Reading a minibinder's interface with a WG repeat protein

The surface we are looking at is a mostly hydrophobic patch, where a short helix, a strand and neighbouring loops present aromatic and aliphatic side chains with charged residues at the edges. It belongs to a WG repeat-containing protein from Chryseobacterium fistulae, and a helical minibinder of 75 residues covers it. Every structure and outcome here is a model prediction, and experiments might show something different.

The target sequence, possibly one domain of the protein: MCKNEFKQQQYQAYIMNGFYGIINKSTFVNAYDYKQFQIYPQYQYLHIMEGDDVSNPMIVASQNDLFGVIDIHDNVIIPFEYEDIKRNFSWKLGKMFEVSKDGKSYFYIDSHNQAY

The starting binder: SDEEQLYALLAKYTVVAGALEKDGDNDVLLAEITVILKQMVPIYKRVSSEIQEKIAKEMRKVSRAVAAVFLHWAQ

Predicted structure:
Amino acid sequence: MCKNEFKQQQYQAYIMNGFYGIINKSTFVNAYDYKQFQIYPQYQYLHIMEGDDVSNPMIVASQNDLFGVIDIHDNVIIPFEYEDIKRNFSWKLGKMFEVSKDGKSYFYIDSHNQAY
Amino acid sequence: SDEEQLYALLAKYTVVAGALEKDGDNDVLLAEITVILKQMVPIYKRVSSEIQEKIAKEMRKVSRAVAAVFLHWAQ
């Protein structure tokens, strides 16, 4: 099959009142309607990871000064227990996150929070 | 021999993984390293634990991230 492989991320981080949420670029009109948020602004930080599933990306998030990973439906994938989670090519290459518990020593985990 | 093939692949790994550390958003390099790692996995699994340790050490010197992915795949 020789089809156009271009897929564009439709979700975008959105900051309101100092908190991060997620909107869908194709449907978002304004922030007055809370139902327009894919994820309502509530996180200290969000970063949508690049990967091969633009419809349900992994999202590195922080709350209470700790990092975790959520999906586009606000389900917790990796608990908020890390001092840092890097937003680097290890996810794109091998579906692994580079993480740290103390901000100094780093190791790798998969999407099931299994260390390697 | 498996050992000779593995060190030849390590040389290719060194160039491409080194380039990835400087340009991690490069999809061409990501595709190239993926091919190299997939070629290395079956050979790595056949060689002795002594050679495995030497290879893993050399791979980490170049890129901890790429080495971690490789070692995960090779388990």

At the outset, the binder's Leu20, Glu21, Leu30, Ala65 and Val66 surround target Phe89, while Leu30, Ile33, Val66 and Val69 meet target Leu93. Binder Asp27 forms a salt bridge with target Lys92. The binder's fourth helix runs past target Tyr108 toward Met96 and Tyr116. We compare each candidate with the working design, the best one so far.

We begin with Ile51Thr, in the binder's third helix, where the isoleucine has no lasting contact with the target. Predicted affinity rises, and we carry the change forward. Threonine makes no lasting contact either, so the interface offers no explanation.

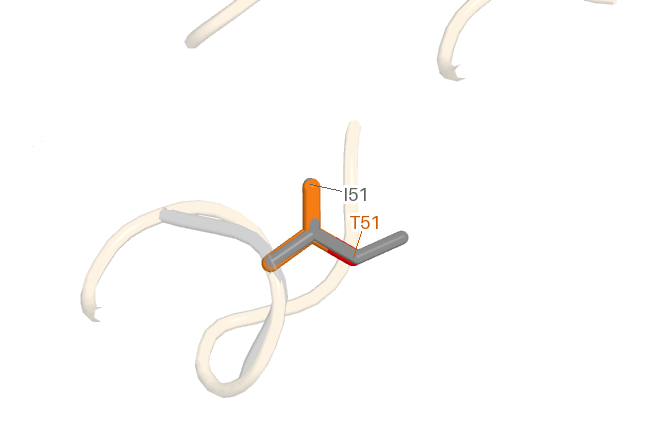
Ile51Thr, with the old binder laid onto the new pose and no target residue near enough to draw; close-ups show old side chains in gray, new ones in orange and target residues in blue. The close-ups each come from a single predicted structure, whose polar contacts are dashed; the text goes by what most predictions agree on, which may be fewer bonds.

Tyr7Arg replaces a first-helix residue that also stays off the target. The modelled complex binds far more tightly, and this becomes the working design. Arginine remains clear of the target, although distant binder Gln75 gains a hydrogen bond to target Gln114. The effect is presumably indirect, perhaps through the binder's own fold.

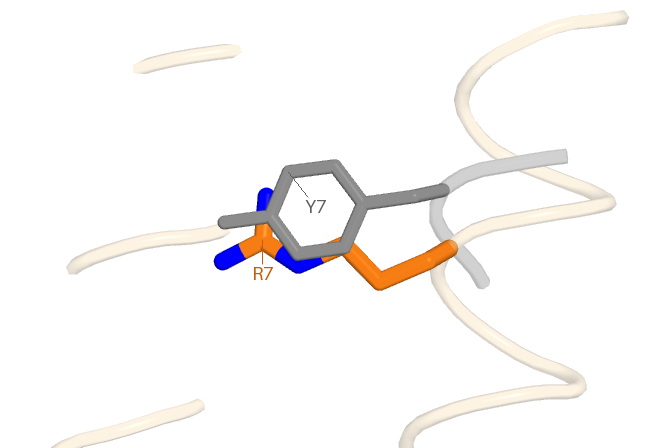
Tyr7Arg, with no target residue close enough to draw.

Ser63Gly lies in the loop before the fourth helix, where serine just grazes target Phe89. It renders the binder much less potent in the prediction, so serine stays. No reliable pose emerges. Glycine may loosen the turn that positions the fourth helix.

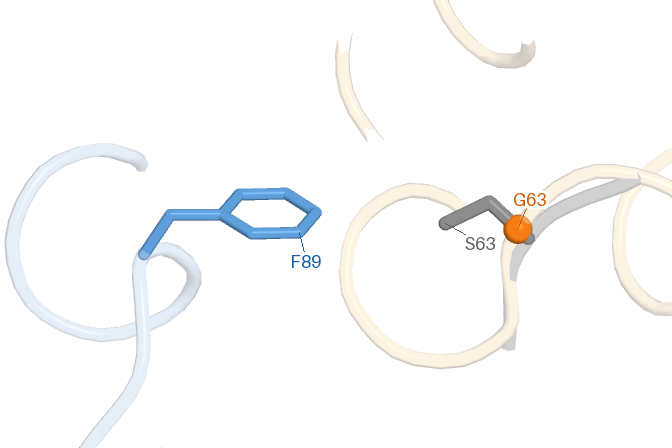
Ser63Gly laid onto the earlier design's pose, beside target Phe89.

Leu30Val takes us to the second helix, where leucine rests against target Lys92 and Leu93. The computed outcome for engagement is a large loss, and we keep leucine. The model cannot place this candidate with confidence. Valine is shorter and less suited to helices, so it may leave this hydrophobic contact underfilled.

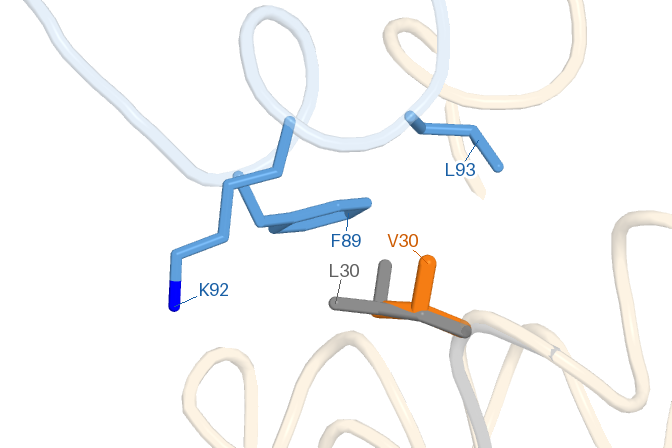
Leu30Val laid onto the earlier design's pose, with target Phe89, Lys92 and Leu93.

Now consider His72Lys, in the fourth helix. Histidine touches target Met96, Asp110 and Tyr116 and hydrogen-bonds to the latter two. Predicted affinity improves, and lysine joins the working design. It lies against Asp110 and Tyr116 without those hydrogen bonds, and binder Gln75 loses its bond to target Gln114. A long, positive side chain plausibly suits an acidic neighbour beside an aromatic ring, though no salt bridge appears.

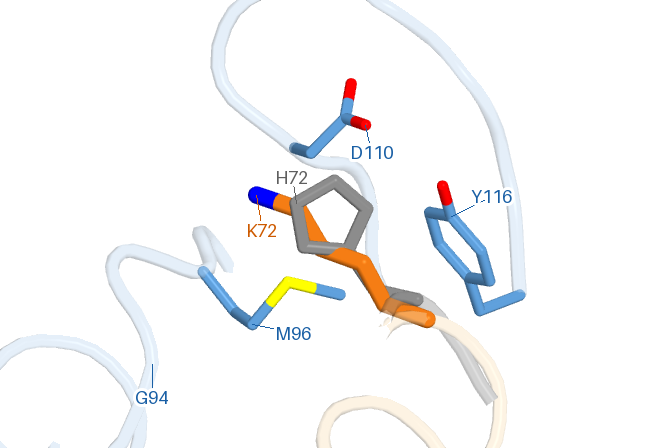
His72Lys, with target Gly94, Met96, Asp110 and Tyr116.

Lys72Val exchanges that lysine, with its contacts to target Asp110 and Tyr116, for a branched hydrocarbon. The complex is predicted to bind much less tightly, so lysine remains. Valine touches Met96 and Tyr116 but misses Asp110. Binder Arg64 leaves target Tyr108, Gln75 leaves target Tyr116, and Asp25 approaches the like-charged target Glu50. Despite a regained backbone hydrogen bond from binder Ala65 to Tyr108, the short side chain seems to unsettle the wider interface.

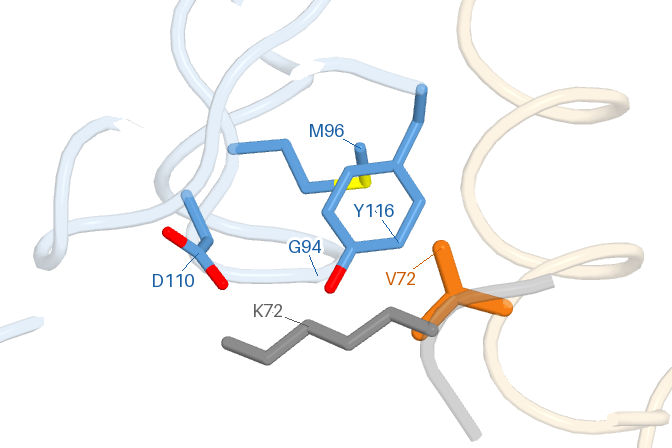
Lys72Val, with target Gly94, Met96, Asp110 and Tyr116.

Leu30Tyr revisits the binder leucine, which in the working design touches target Phe89, Lys92 and Leu93. The change makes the binder far less potent in the model and is dropped. Tyrosine reaches the same residues, so the contacts alone do not explain this. With valine also faring badly, the site probably needs leucine's particular size and shape.

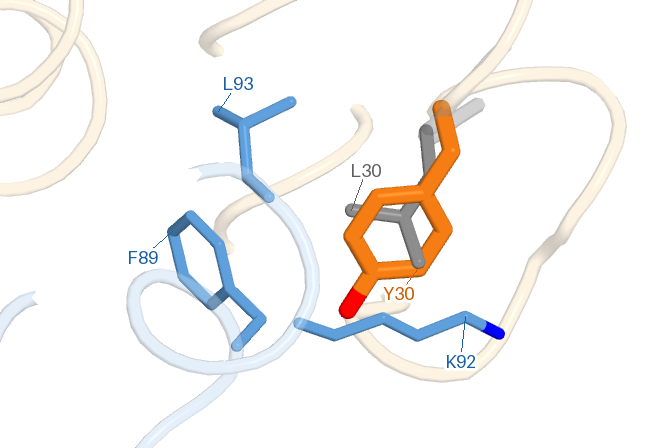
Leu30Tyr, with target Phe89, Lys92 and Leu93.

Glu21Leu alters a first-helix glutamate that leans on target Phe89. Predicted engagement falls sharply, and we retain glutamate. Leucine still touches the ring, so a more hydrophobic partner is apparently not enough. Glutamate may offer its carbon stem to the ring while keeping its charge in water.

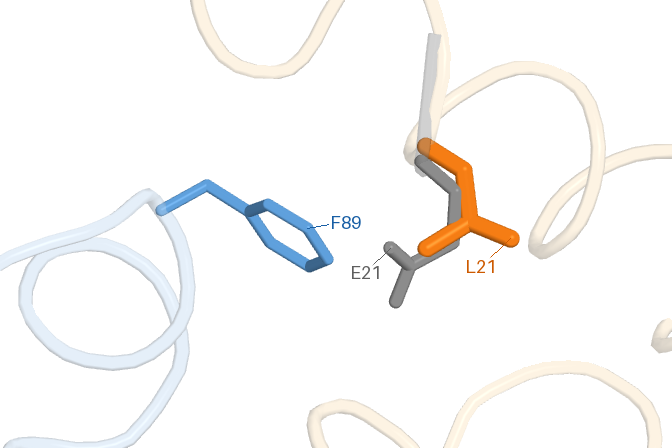
Glu21Leu, beside target Phe89.

Arg60Trp sits in the third helix, where arginine only brushes target Tyr116. The result is a large loss of predicted affinity, and arginine stays. There is no dependable pose to inspect. The bulky ring or the missing charge could be responsible.

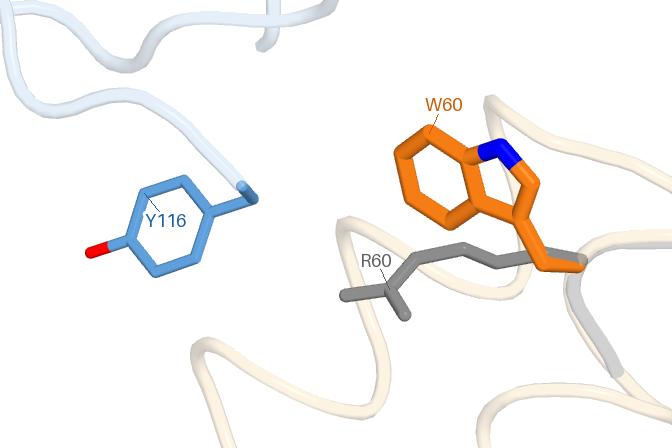
Arg60Trp laid onto the earlier design's pose, with target Tyr116.

Arg64Gln changes a fourth-helix residue that lies against target Tyr108. The modelled complex binds about as tightly as before, and the working design is unchanged. Glutamine keeps the Tyr108 contact and adds a hydrogen bond to the backbone of target Tyr106. The positive charge therefore seems dispensable when another flexible, polar side chain takes over.

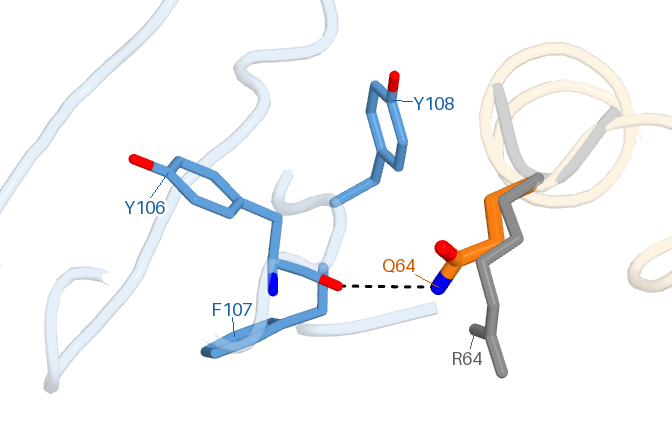
Arg64Gln, with target Tyr106, Phe107 and Tyr108.

Arg64Phe puts a ring in place of the same arginine on target Tyr108. It leaves the binder much less potent by prediction, and we set it aside. Phenylalanine does touch Tyr108, but it is rigid and lacks a polar tip. Those differences from both arginine and glutamine may be what matters.

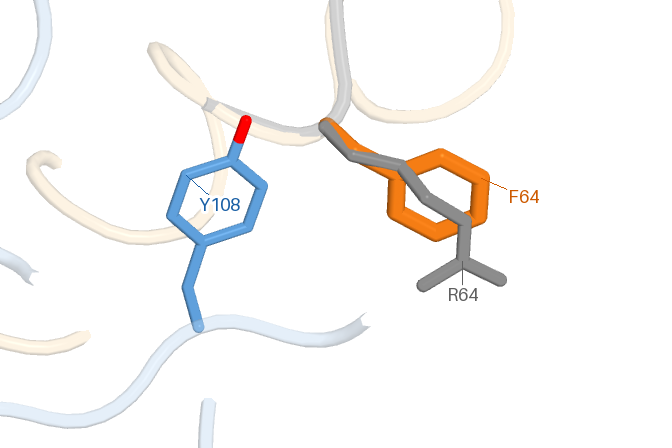
Arg64Phe, beside target Tyr108.

Leu20Thr concerns another first-helix contact with target Phe89. Computed engagement is essentially unchanged, so we continue with leucine. Threonine still meets the ring, which suggests that this contact does not need a large hydrophobic side chain.

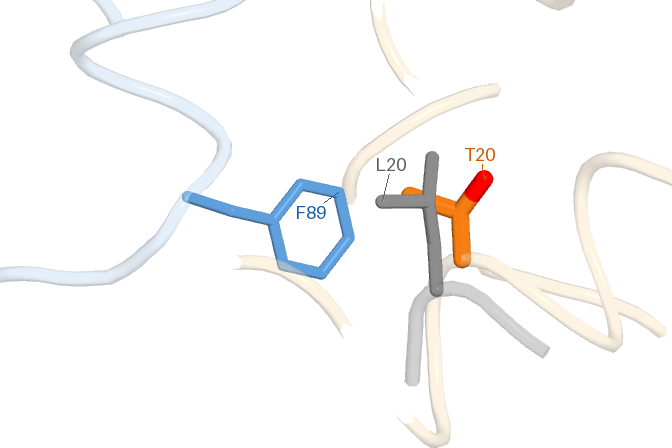
Leu20Thr, beside target Phe89.

Arg60Ala trims away the arginine that skims target Tyr116. Predicted affinity drops steeply, and the change is discarded. Alanine has no steady target contact. Binder Arg64 moves from target Tyr108 to a salt bridge with Glu98 and a hydrogen bond to the Tyr106 backbone. Binder Lys72 loses target Asp110, Gln75 loses its hydrogen bond to Tyr116, and Asp25 nears target Glu50. Since both large and small replacements fare poorly, arginine may help hold the binder's shape or orientation.

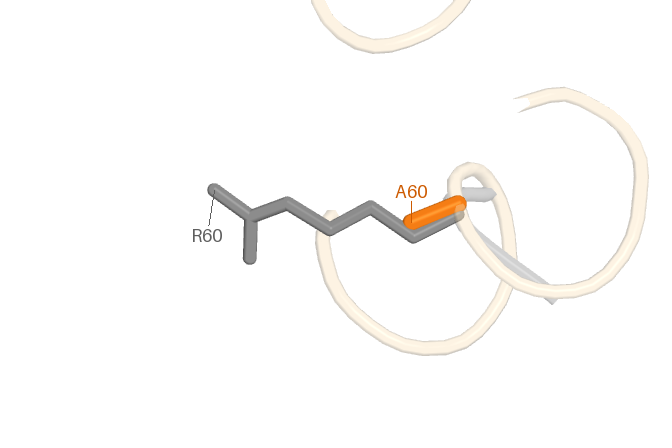
Arg60Ala, with the old binder laid onto the new pose and no target residue near enough to draw.

Ala65Leu enlarges a fourth-helix residue tucked against target Phe89 and Tyr108. The predicted complex is far weaker, so alanine stays. Leucine keeps those neighbours and adds Asn88 and Ser90, while binder Lys72 gains hydrogen bonds to target Tyr116 and the Gly94 backbone. But Lys72 leaves Asp110, binder Glu21 leaves Phe89, and Gln75 loses its hydrogen bond to Tyr116. The extra bulk probably wedges the binder out of its close fit.

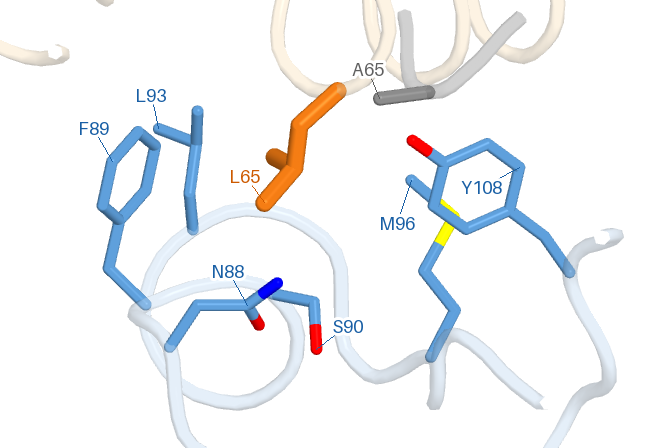
Ala65Leu, with target Asn88, Phe89, Ser90, Leu93, Met96 and Tyr108.

Leu20Val returns to the leucine bordering target Phe89. It makes the binder neither more nor less potent in the model, and we keep leucine. Valine preserves the contact, as threonine does, so smaller branched residues seem adequate here.

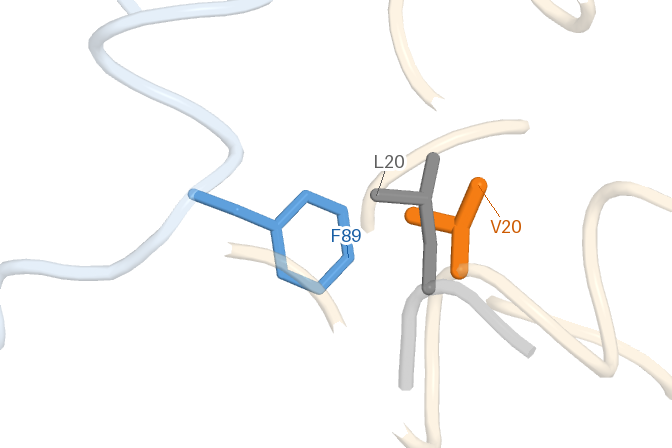
Leu20Val, beside target Phe89.

Glu21Ile replaces the neighbouring glutamate on target Phe89. The predicted outcome is a large loss of engagement, and it is not adopted. Isoleucine hardly reaches the ring. Like leucine, it lacks glutamate's unbranched stem and charged tip.

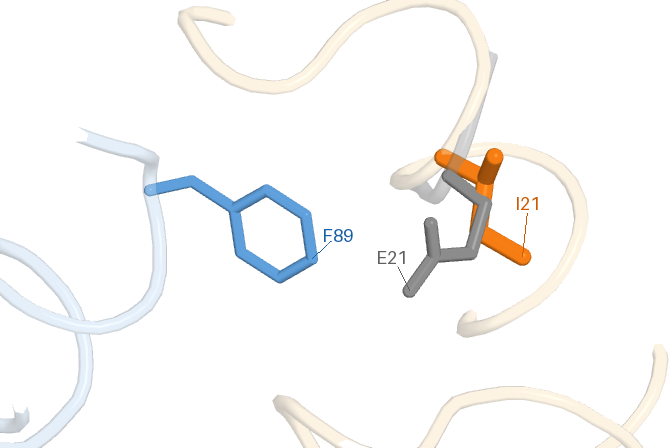
Glu21Ile, beside target Phe89.

Glu21Asp shortens the side chain resting on target Phe89 while preserving its charge. Computed affinity falls a long way, so glutamate remains. The model finds no convincing pose. Charge alone is apparently insufficient, and length or helix preference may matter too.

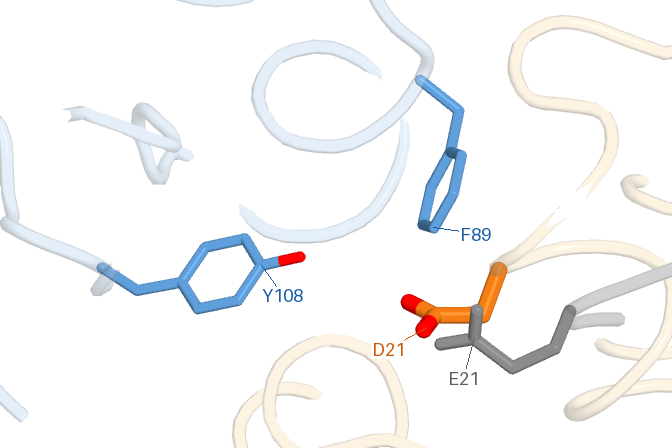
Glu21Asp laid onto the earlier design's pose, with target Phe89 and Tyr108.

Glu21Tyr substitutes an aromatic ring for that same partner of target Phe89. The complex is expected to bind much less tightly, and we pass over it. Tyrosine makes no sustained contact with the target. Taken together, these replacements suggest that the position needs glutamate's combination of reach, slimness and polarity.

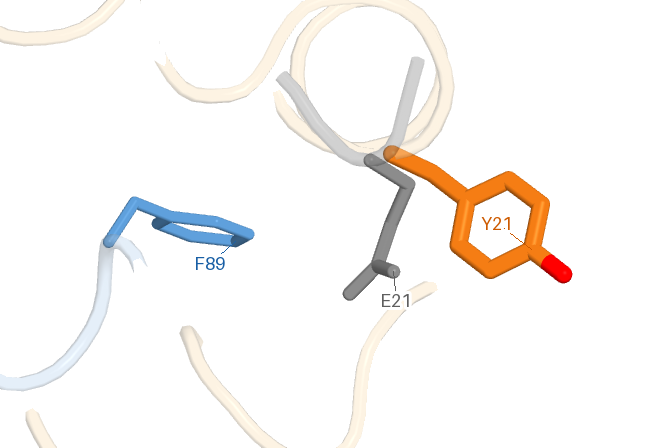
Glu21Tyr, beside target Phe89.

Lys72Thr puts a small polar residue where lysine meets target Asp110 and Tyr116. It renders the binder far less potent in the prediction, and lysine stays. Threonine touches only Tyr116, while binder Arg64 releases target Tyr108 and Gln75 releases Tyr116. The resemblance to valine suggests that short, branched side chains cannot reach Asp110 as histidine and lysine do.

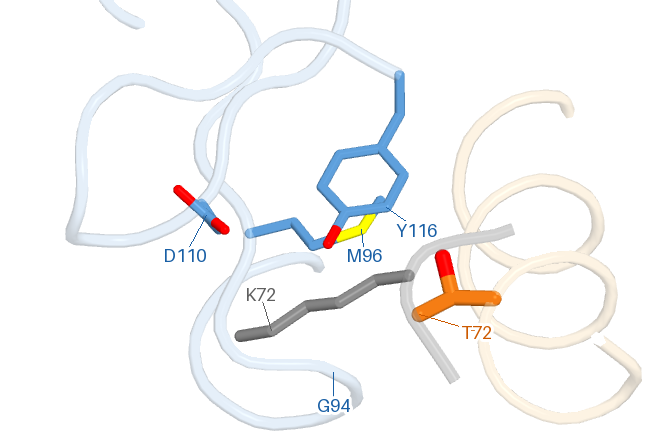
Lys72Thr, with target Gly94, Met96, Asp110 and Tyr116.

The best design overall is therefore Tyr7Arg/Ile51Thr/His72Lys, predicted to bind far better than the start, with a confidently modelled interface.

Its sequence: SDEEQLRALLAKYTVVAGALEKDGDNDVLLAEITVILKQMVPIYKRVSSETQEKIAKEMRKVSRAVAAVFLKWAQ

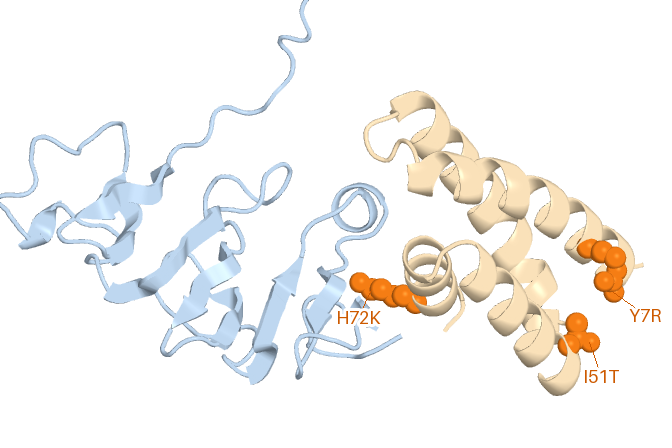
The whole final complex, with the target in pale blue, the binder in pale orange and the side chains that differ from the start as orange spheres.

So what does this target want? The predictions favor a close hydrophobic fit around its Phe89 and Leu93, with leucine at binder position 30, glutamate at 21 and a small alanine at 65. Position 20 accepts leucine, valine or threonine. Binder Ile33, Val66, Ala68 and Val69 complete the packing, and Asp27 pairs with target Lys92, though none of these is varied here.

Toward the edge, the predictions favor longer polar side chains: arginine or glutamine at binder position 64 against target Tyr108, and lysine at 72 against Asp110 and Tyr116, with Gln75 also meeting Tyr116. They also favor keeping Arg60 and Ser63 and adopting Arg7 and Thr51, despite little or no direct contact. What they disfavor is extra bulk at 65, aromatic rings at 21, 30, 60 or 64, shorter side chains at 21, 30, 60 or 72, hydrophobic replacements at 21, and glycine at 63.